The target is a YbhB/YbcL family Raf kinase inhibitor-like protein: MLPFVLTSPDVHPGAPVPRAFVWNADGCEGANRAPRLTWRNAPRTTEHLRLTVIDRDVPKAGGWVHWNVTNIPRGARGIGPLLPRGAVAGMNDFGTAGWGGPCPPPGELHHYTFRVEALDAAGRTVGDASFVAVYRR

The starting binder is a nanobody, numbered sequentially along its chain: QVQLQESGGGLVQAGGSLRLSCAASGYTFSILSMGWYRQAPGKEREFVAAIDWDGSTDYADSVKGRFTISRDNAKNTVYLQMNSLKPEDTAVYYCAALFIEDPFVHYWGQGTQVTVSS

Predicted structure:
């Protein structure tokens, strides 16, 4: 059985989030582009997927939500600036729909967990995959 | 300007309990989300617990079931009740606060030492 794995050509585990994907206001000078993420080997019982990007270095219940995409169809192998048909871009904690890039306070190194969750027909998690990237401005 | 002051740290035997307090001043407490972080020697600071303005709470897996975060809006104070303490809970504990309307300014306390002896 091959492992469920999340990767990105844009954002690499343990590495800083590139400026292209960083928030584009509030003193942050990124381009706020949504990064491309890909996954492989979701469990066979997967009915849909959820993709989140969360910063737990913010003292907020559930962390600071940068991306929350739900209802990703089981056949999808990735996400990016364009969403798979049927997927729903939820609100991020900047108050916009879709991706909002990193913008931690100056001098603070924050950890951003990129996570894809596979859900069965009953809505139960049957697998997940994640990696952590960092950013300091 | 918001200021945060932790208290209640100290030395405790394994299995014991401590209650940390964090008093906030310079802003209305009912709007802030607040939380606790800890940093052990040689390690990165890690999330412990958070409580939002609406009372929603969240915990790191390593403390779930043992630690309880709560707030007293009349006193502008957040608490961390730490039960069943383990030597691995030894760290400096920091209170942190966030205004929902200004998420790009985070406030941190000075920290309070918690030491759990075996």
């Amino acid at each position: 059985m091959l492992p469920f794995v999340l990767t990105s050509p844009d954002v690499h585990p343990g590495a800083p989030v590139p400026r292209a994907f960083v928030w584009n206001a509030d003193g942050c000078e990124g381009a706020n582009r949504a990064p491309r993420l890909t996954w492989r080997n979701a469990p066979r019982t997967t009915e849909h997927l959820r993709l989140t990007v969360i910063d737990r270095d913010v003292p907020k219940a559930g962390g600071w939500v940068h991306w929350n995409v739900t209802n990703i169809p089981r056949g999808a192998r990735g996400i990016g600036p364009l969403l798979p048909r049927g997927a729903v871009a939820g609100m991020n904690d900047f108050g916009t729909a879709g991706w909002g890039g990193p913008c931690p306070p100056p001098g603070e190194l924050h950890h951003y967990t990129f996570r894809v969750e596979a859900l069965d027909a009953a809505g139960r998690t049957v697998g997940d995959a994640s990696f952590v990237a960092v950013y300091r401005r | 300007q918001v200021q945060l002051q932790e208290s209640g740290g100290g030395l405790v035997q394994a299995g014991g309990s401590l209650r940390l307090s964090c008093a906030a001043s310079g802003y209305t407490f009912s709007i802030l989300s607040m939380g606790w972080y800890r940093q052990a020697p040689g390690k990165e600071r890690e999330f412990v617990a958070a409580i939002d303005w609406d009372g929603s709470t969240d915990y790191a897996d390593s403390v779930k079931g043992r630690f309880t975060i709560s707030r007293d809006n009349a006193k502008n104070t957040v608490y961390l009740q730490m039960n069943s303490l383990k030597p691995e809970d030894t760290a400096v504990y920091y209170c942190a606060a966030l205004f929902i309307e200004d998420p790009f300014v985070h406030y941190w306390g000075q920290g309070t030492q918690v030491t759990v002896s075996s």

All structures and binding changes described here are computational predictions, not observations.

## Trial 1

Would D to S at binder position 58, in CDR2, be worth keeping? No, predicted binding declines relative to the parent, the best design so far, which here is the starting nanobody. Binder D58 forms a salt bridge with target R56, lies against target A61 and hydrogen-bonds to the backbone of target G62. The variant has no reliable bound structure, but a short, neutral serine cannot supply the charge pairing, which may explain the decline. D58 stays.

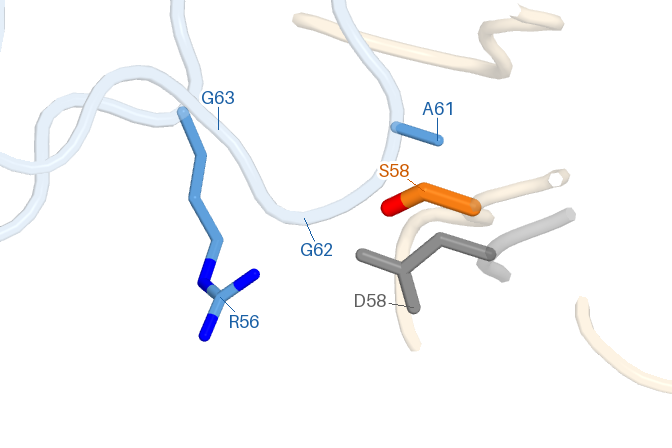
D to S at position 58, with the old side chain in gray, the new one in orange, and target R56, A61, G62 and G63 in blue. Throughout, dashed lines are the polar contacts of just the one model drawn; a bond that most other predictions lack is treated as absent in the text.

## Trial 2

What do S to R at position 33, in CDR1, and D to L at position 58 together do to binding? They are predicted to impair it greatly. Binder S33 only grazes target P59 and K60, and the variant cannot be placed with confidence. Arginine would bring bulk and positive charge near that lysine, while leucine gives up the salt bridge to target R56. Either could be responsible, and neither is kept.

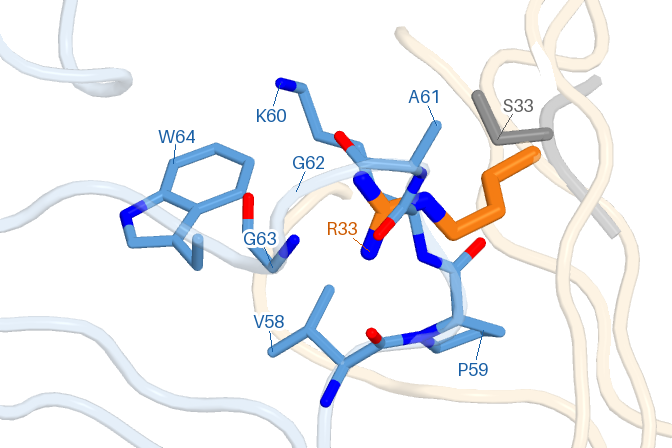
S to R at position 33, overlaid on the parent's pose near target P59, K60 and A61.

## Trial 3

Does F to V at position 104, in CDR3, compromise or improve recognition of the target? Predicted recognition is compromised. The parent's phenylalanine rests against target D26, F94 and C103. The variant's binding mode is uncertain, but valine is probably too short to cover the surface that the aromatic ring reaches. F104 is retained.

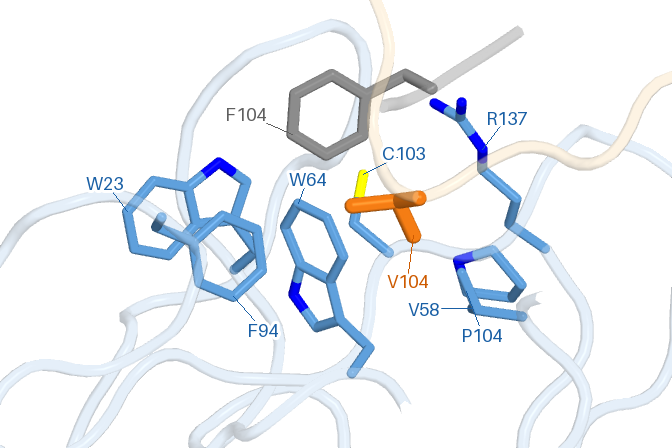
F to V at position 104, overlaid on the parent's pose near target W64, F94 and C103.

## Trial 4

How is A to G at position 96, at the base of CDR3, expected to compare with the parent? Binding is likely much weaker. Binder A96 sits against target P59, and no dependable complex emerges for the variant. Glycine removes the methyl group that meets the proline ring and makes the backbone more flexible, and either effect could be costly. The parent stands.

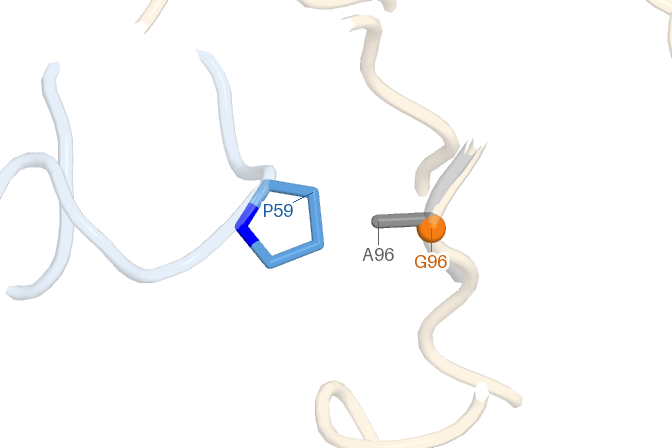
A to G at position 96, overlaid on the parent's pose beside target P59.

## Trial 5

If E to R at position 101, in CDR3, were adopted, would it be worth keeping? Yes, predicted binding improves. Neither side chain makes a lasting contact with the target, so the contacts do not explain the gain. Reversing the charge might alter longer-range electrostatics or the loop's preferred shape. The design with R101 becomes the parent.

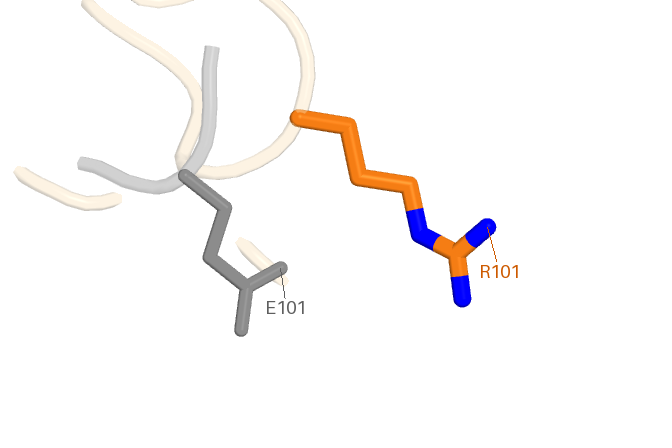
E to R at position 101, with no target residue close enough to be drawn.

## Trial 6

What is the effect on binding of T to V at position 57, in CDR2, with H to I at position 106, in CDR3? The pair is predicted to improve it greatly. Binder residue 57 just brushes target A61 before and after. Isoleucine at 106 lies against target V58, P59 and P105, as histidine does in the parent.

With the partners unchanged, the gain may come from a better chemical match, since an aliphatic side chain suits a valine and proline surface better than a polar ring does. Neither replacement is tested alone, however, so the credit is shared. Both are carried forward.

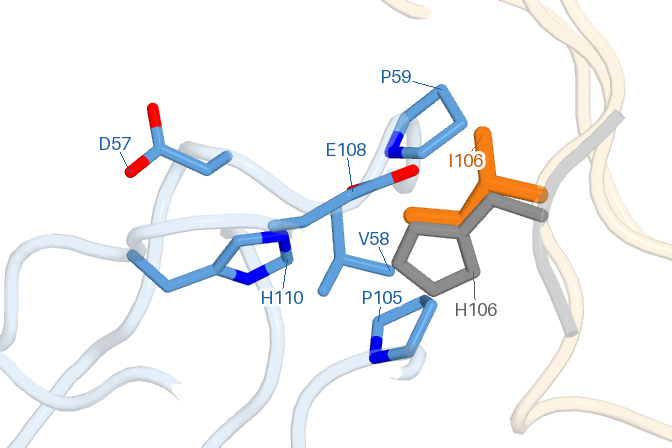
H to I at position 106, near target V58, P59 and P105.

## Trial 7

Does I to F at position 106 help or harm recognition of the target? It is predicted to harm it severely. Phenylalanine still meets target P59 and P105 but loses isoleucine's contact with target V58. Binder L98 also loses touch with that valine, while binder W108 gains packing against target E108. The larger, flat ring appears to disturb the fit around the valine, suggesting that shape matters as well as hydrophobicity. I106 stays.

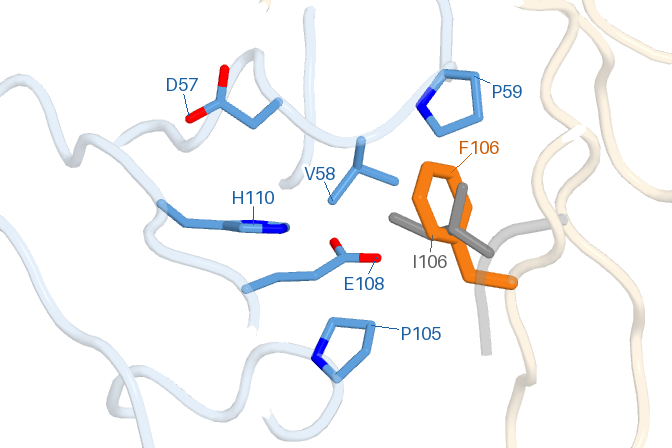
I to F at position 106, near target V58, P59, P105 and E108.

## Trial 8

What is expected, relative to the parent, of D to F at position 52, in CDR2, with F to W at position 104? Binding is likely far poorer. Binder D52 touches target A61 and hydrogen-bonds to its backbone, while binder F104 lies against target D26, F94 and C103. The variant has no trustworthy pose. Phenylalanine's side chain cannot make that hydrogen bond, and tryptophan may be too large at 104, but their effects cannot be separated. Both are discarded.

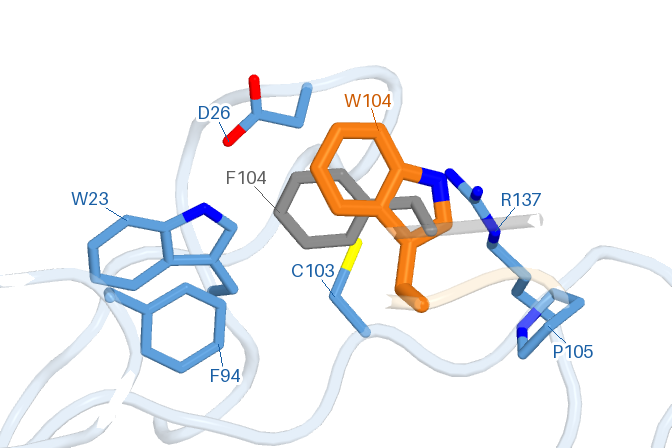
F to W at position 104, overlaid on the parent's pose near target D26, F94 and C103.

## Trial 9

Would A to D at position 50, in CDR2, with A to L at position 97, in CDR3, be worth adopting? No, predicted binding declines sharply. Binder A50 fits against target P59 and K60, and binder A97 lightly touches that proline. Where the variant would sit is unclear. Although aspartate might seem a natural partner for the lysine, it could bury a charge against the proline, and leucine could crowd its neighbors. Both alanines remain.

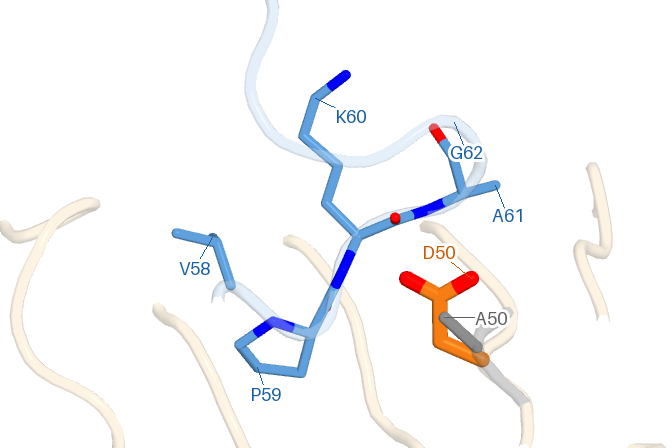
A to D at position 50, overlaid on the parent's pose near target P59 and K60.

## Trial 10

What does A to I at position 96 do to binding? It is predicted to impair it greatly. Alanine contacts target P59, whereas the isoleucine variant yields no convincing complex. Isoleucine branches close to the backbone and may be hard to accommodate beside the proline. Since glycine also fares badly, a single methyl group seems well matched to this spot. A96 is kept.

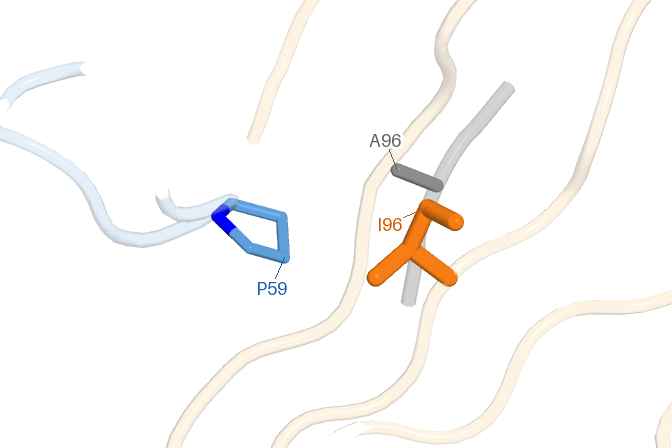
A to I at position 96, beside target P59.

## Trial 11

Do S to F at position 33 and I to S at position 106 compromise or improve recognition? Predicted recognition is badly compromised. In the current parent, binder S33 hydrogen-bonds to the backbone of target P59 and lies against target K60, while binder I106 covers target V58, P59 and P105. The variant's placement is unresolved. It loses a hydrogen-bonding hydroxyl at 33 and nonpolar surface at 106, and either loss could matter. The parent is unchanged.

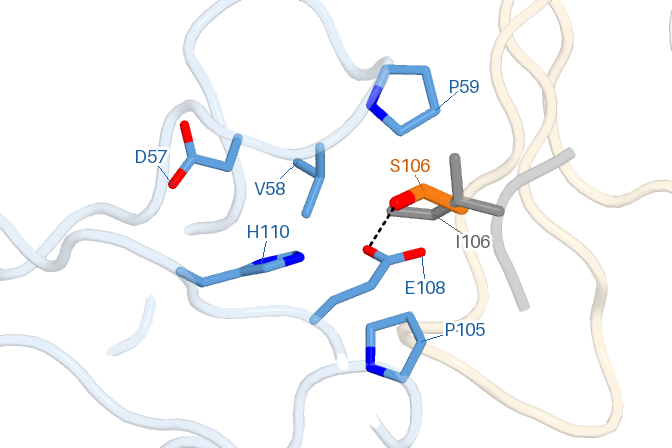
I to S at position 106, near target V58, P59 and P105.

## Trial 12

How should G to D at position 35, in CDR1, with D to P at position 52 compare with the parent? Binding is likely much reduced. Binder G35 skims target P59, and binder D52 hydrogen-bonds to the backbone of target A61. With no reliable structure for the variant, the cause is open. Aspartate may force a charge against the target's proline, while proline at 52 removes the hydrogen-bonding side chain and could distort CDR2. Neither is carried forward.

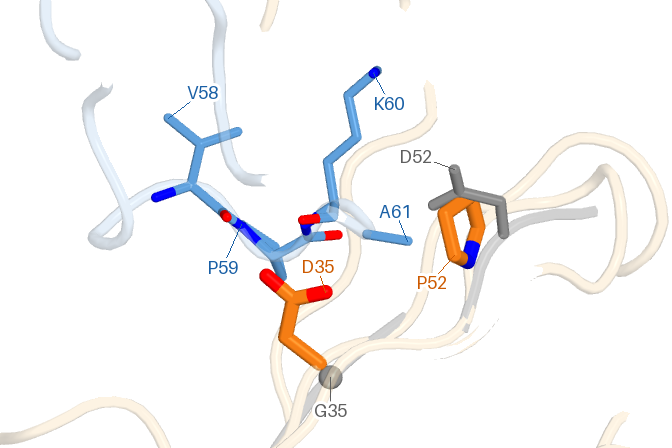
D to P at position 52 and G to D at position 35, overlaid on the parent's pose near target P59, K60 and A61.

## Trial 13

If S to K at position 33 and I to K at position 106 were adopted, would they be worth keeping? No, predicted binding falls steeply. The parent's serine hydrogen-bonds to the backbone of target P59 beside target K60, and its isoleucine meets target V58, P59 and P105. The variant cannot be positioned reliably. One lysine would approach a like charge and the other a nonpolar patch, so both are plausible liabilities. S33 and I106 stay.

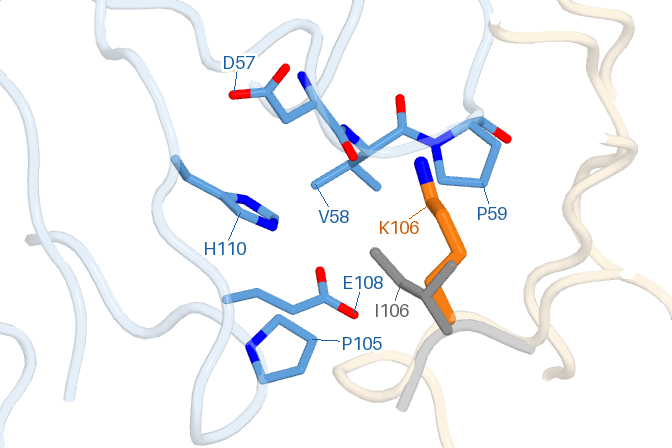
I to K at position 106, overlaid on the parent's pose near target V58, P59 and P105.

## Trial 14

What is the effect on binding of D to R at position 102, in CDR3? It is predicted to improve it. The aspartate has no persistent target contact, whereas arginine reaches target D26 and lies against it. Elsewhere, binder Y37 loses its hydrogen bond to the backbone of target D57. No salt bridge is modelled for the arginine, but exchanging a negative charge for a positive one near an acidic residue plausibly helps. R102 joins the parent.

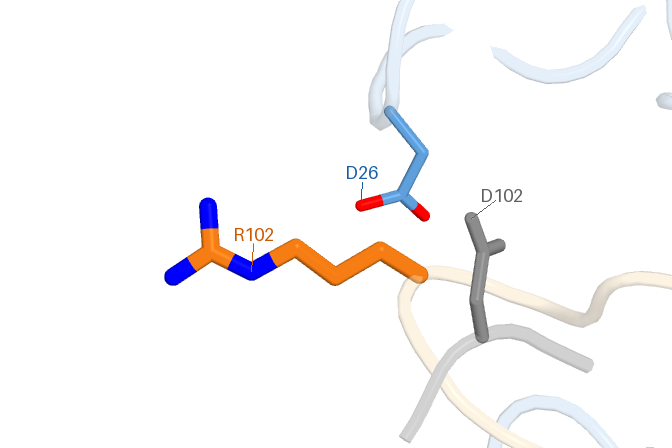
D to R at position 102 beside target D26, with the previous binder overlaid on the new pose.

## Trial 15

Does A to R at position 96 help or harm recognition of the target? Predicted recognition suffers. Arginine keeps alanine's contact with target P59 and adds a hydrogen bond to the backbone of target D57 and a salt bridge with target E108. However, binder L98 loses its contact with target V58, as it does in trial 7. The new polar interactions apparently fail to offset the disturbed packing or the cost of burying a large charged group. A96 remains.

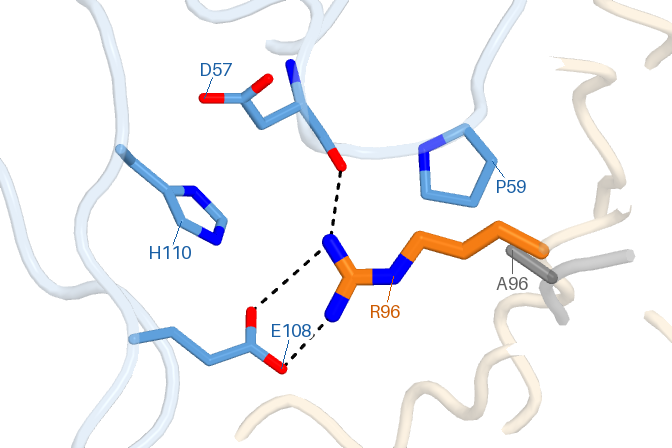
A to R at position 96, near target D57, P59 and E108.

## Trial 16

What is the expected outcome of L to W at position 98, in CDR3, relative to the parent? Binding is likely far weaker. Leucine nestles against target V58, P59 and K60, while the tryptophan variant has no well-defined bound arrangement. Its broad, rigid ring system probably cannot fit the space that leucine fills along this loop. L98 is retained.

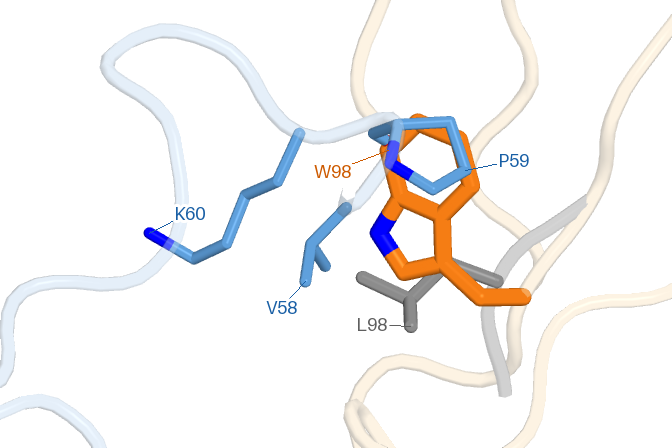
L to W at position 98, overlaid on the parent's pose near target V58, P59 and K60.

## Trial 17

Would D to F at position 52 with Y to P at position 59, both in CDR2, be worth keeping? No, predicted binding drops greatly. Binder D52 hydrogen-bonds to the backbone of target A61, and binder Y59 makes only glancing contact with target R56. The variant's pose is uncertain. Loss of the hydrogen bond is a suspect, as in trials 8 and 12, but proline could also disrupt the strand next to binder D58. The parent stands.

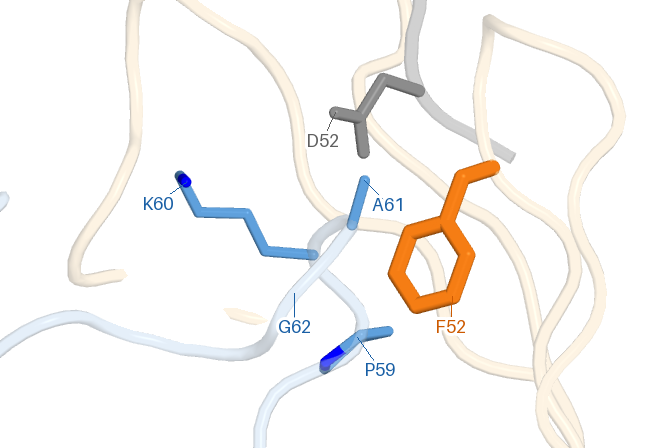
D to F at position 52, near target P59, K60, A61 and G62.

## Trial 18

What do V to P at position 57 and D to E at position 58 do to binding? They are predicted to impair it. Proline, like valine, only brushes target A61. Glutamate preserves the salt bridge with target R56, the contact with target A61 and the hydrogen bond to the backbone of target G62, and binder S33 gains contact with target K60. These contacts do not explain the decline, though a constrained backbone or a longer, more flexible acid might. Neither replacement is kept.

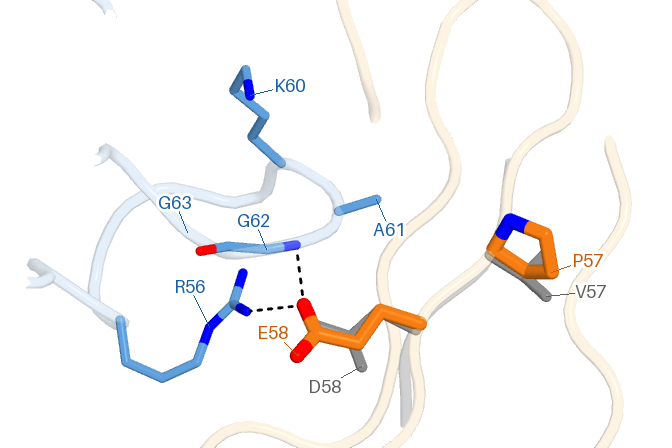
D to E at position 58 and V to P at position 57, near target R56, K60, A61 and G62.

## What the predictions favor

The best design overall comes from trial 14 and combines T to V at position 57, E to R at position 101, D to R at position 102 and H to I at position 106. It is predicted to bind far better than the starting nanobody, with a confidently modelled interface.

Its sequence is: QVQLQESGGGLVQAGGSLRLSCAASGYTFSILSMGWYRQAPGKEREFVAAIDWDGSVDYADSVKGRFTISRDNAKNTVYLQMNSLKPEDTAVYYCAALFIRRPFVIYWGQGTQVTVSS

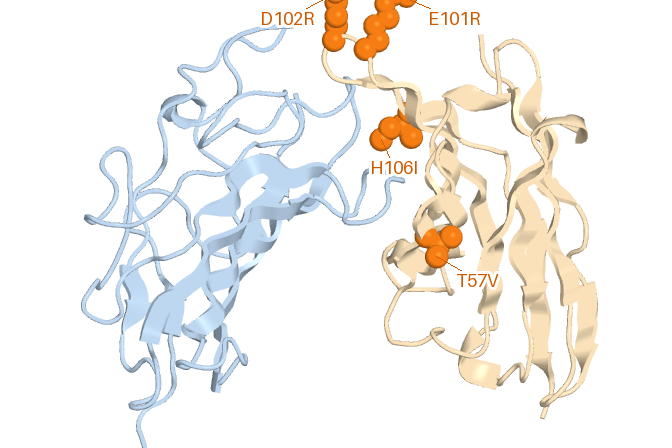
The final complex, with the target in pale blue, the binder in pale orange and the side chains that differ from the start as orange spheres.

The predictions favor a close fit around the target loop from R56 to G62. Its V58 and P59, together with nearby P105, suit aliphatic side chains: alanine at binder position 96, leucine at 98 and isoleucine at 106, the last gained together with valine at 57. Aspartate at binder 58 pairs with target R56, and aspartate at 52 hydrogen-bonds to the loop's backbone. Small residues appear preferable at binder 33, 35, 50 and 97, although these positions, like 52, are only changed in pairs.

In CDR3, arginine is favored at 101, which makes no lasting contact, and at 102, beside target D26. Phenylalanine is preferred to valine at 104. In the final model it lies against target V58, W64 and P105, while binder P103 covers target D26, F94 and C103, and binder I100 meets target W64. The binder's framework also contributes through residues not varied here: Y37, E44 and W108 hydrogen-bond to the target's loop backbone, H111 and E108, respectively, and F47 rests against target R56.

The predictions argue against removing the acid at binder 58, replacing alanine at 96 with glycine or bulkier residues, and putting large aromatic rings at 98 or 106. Prolines in CDR2 appear only in poorer designs. Added polar contacts seem a poor trade when they disturb the packing around target V58.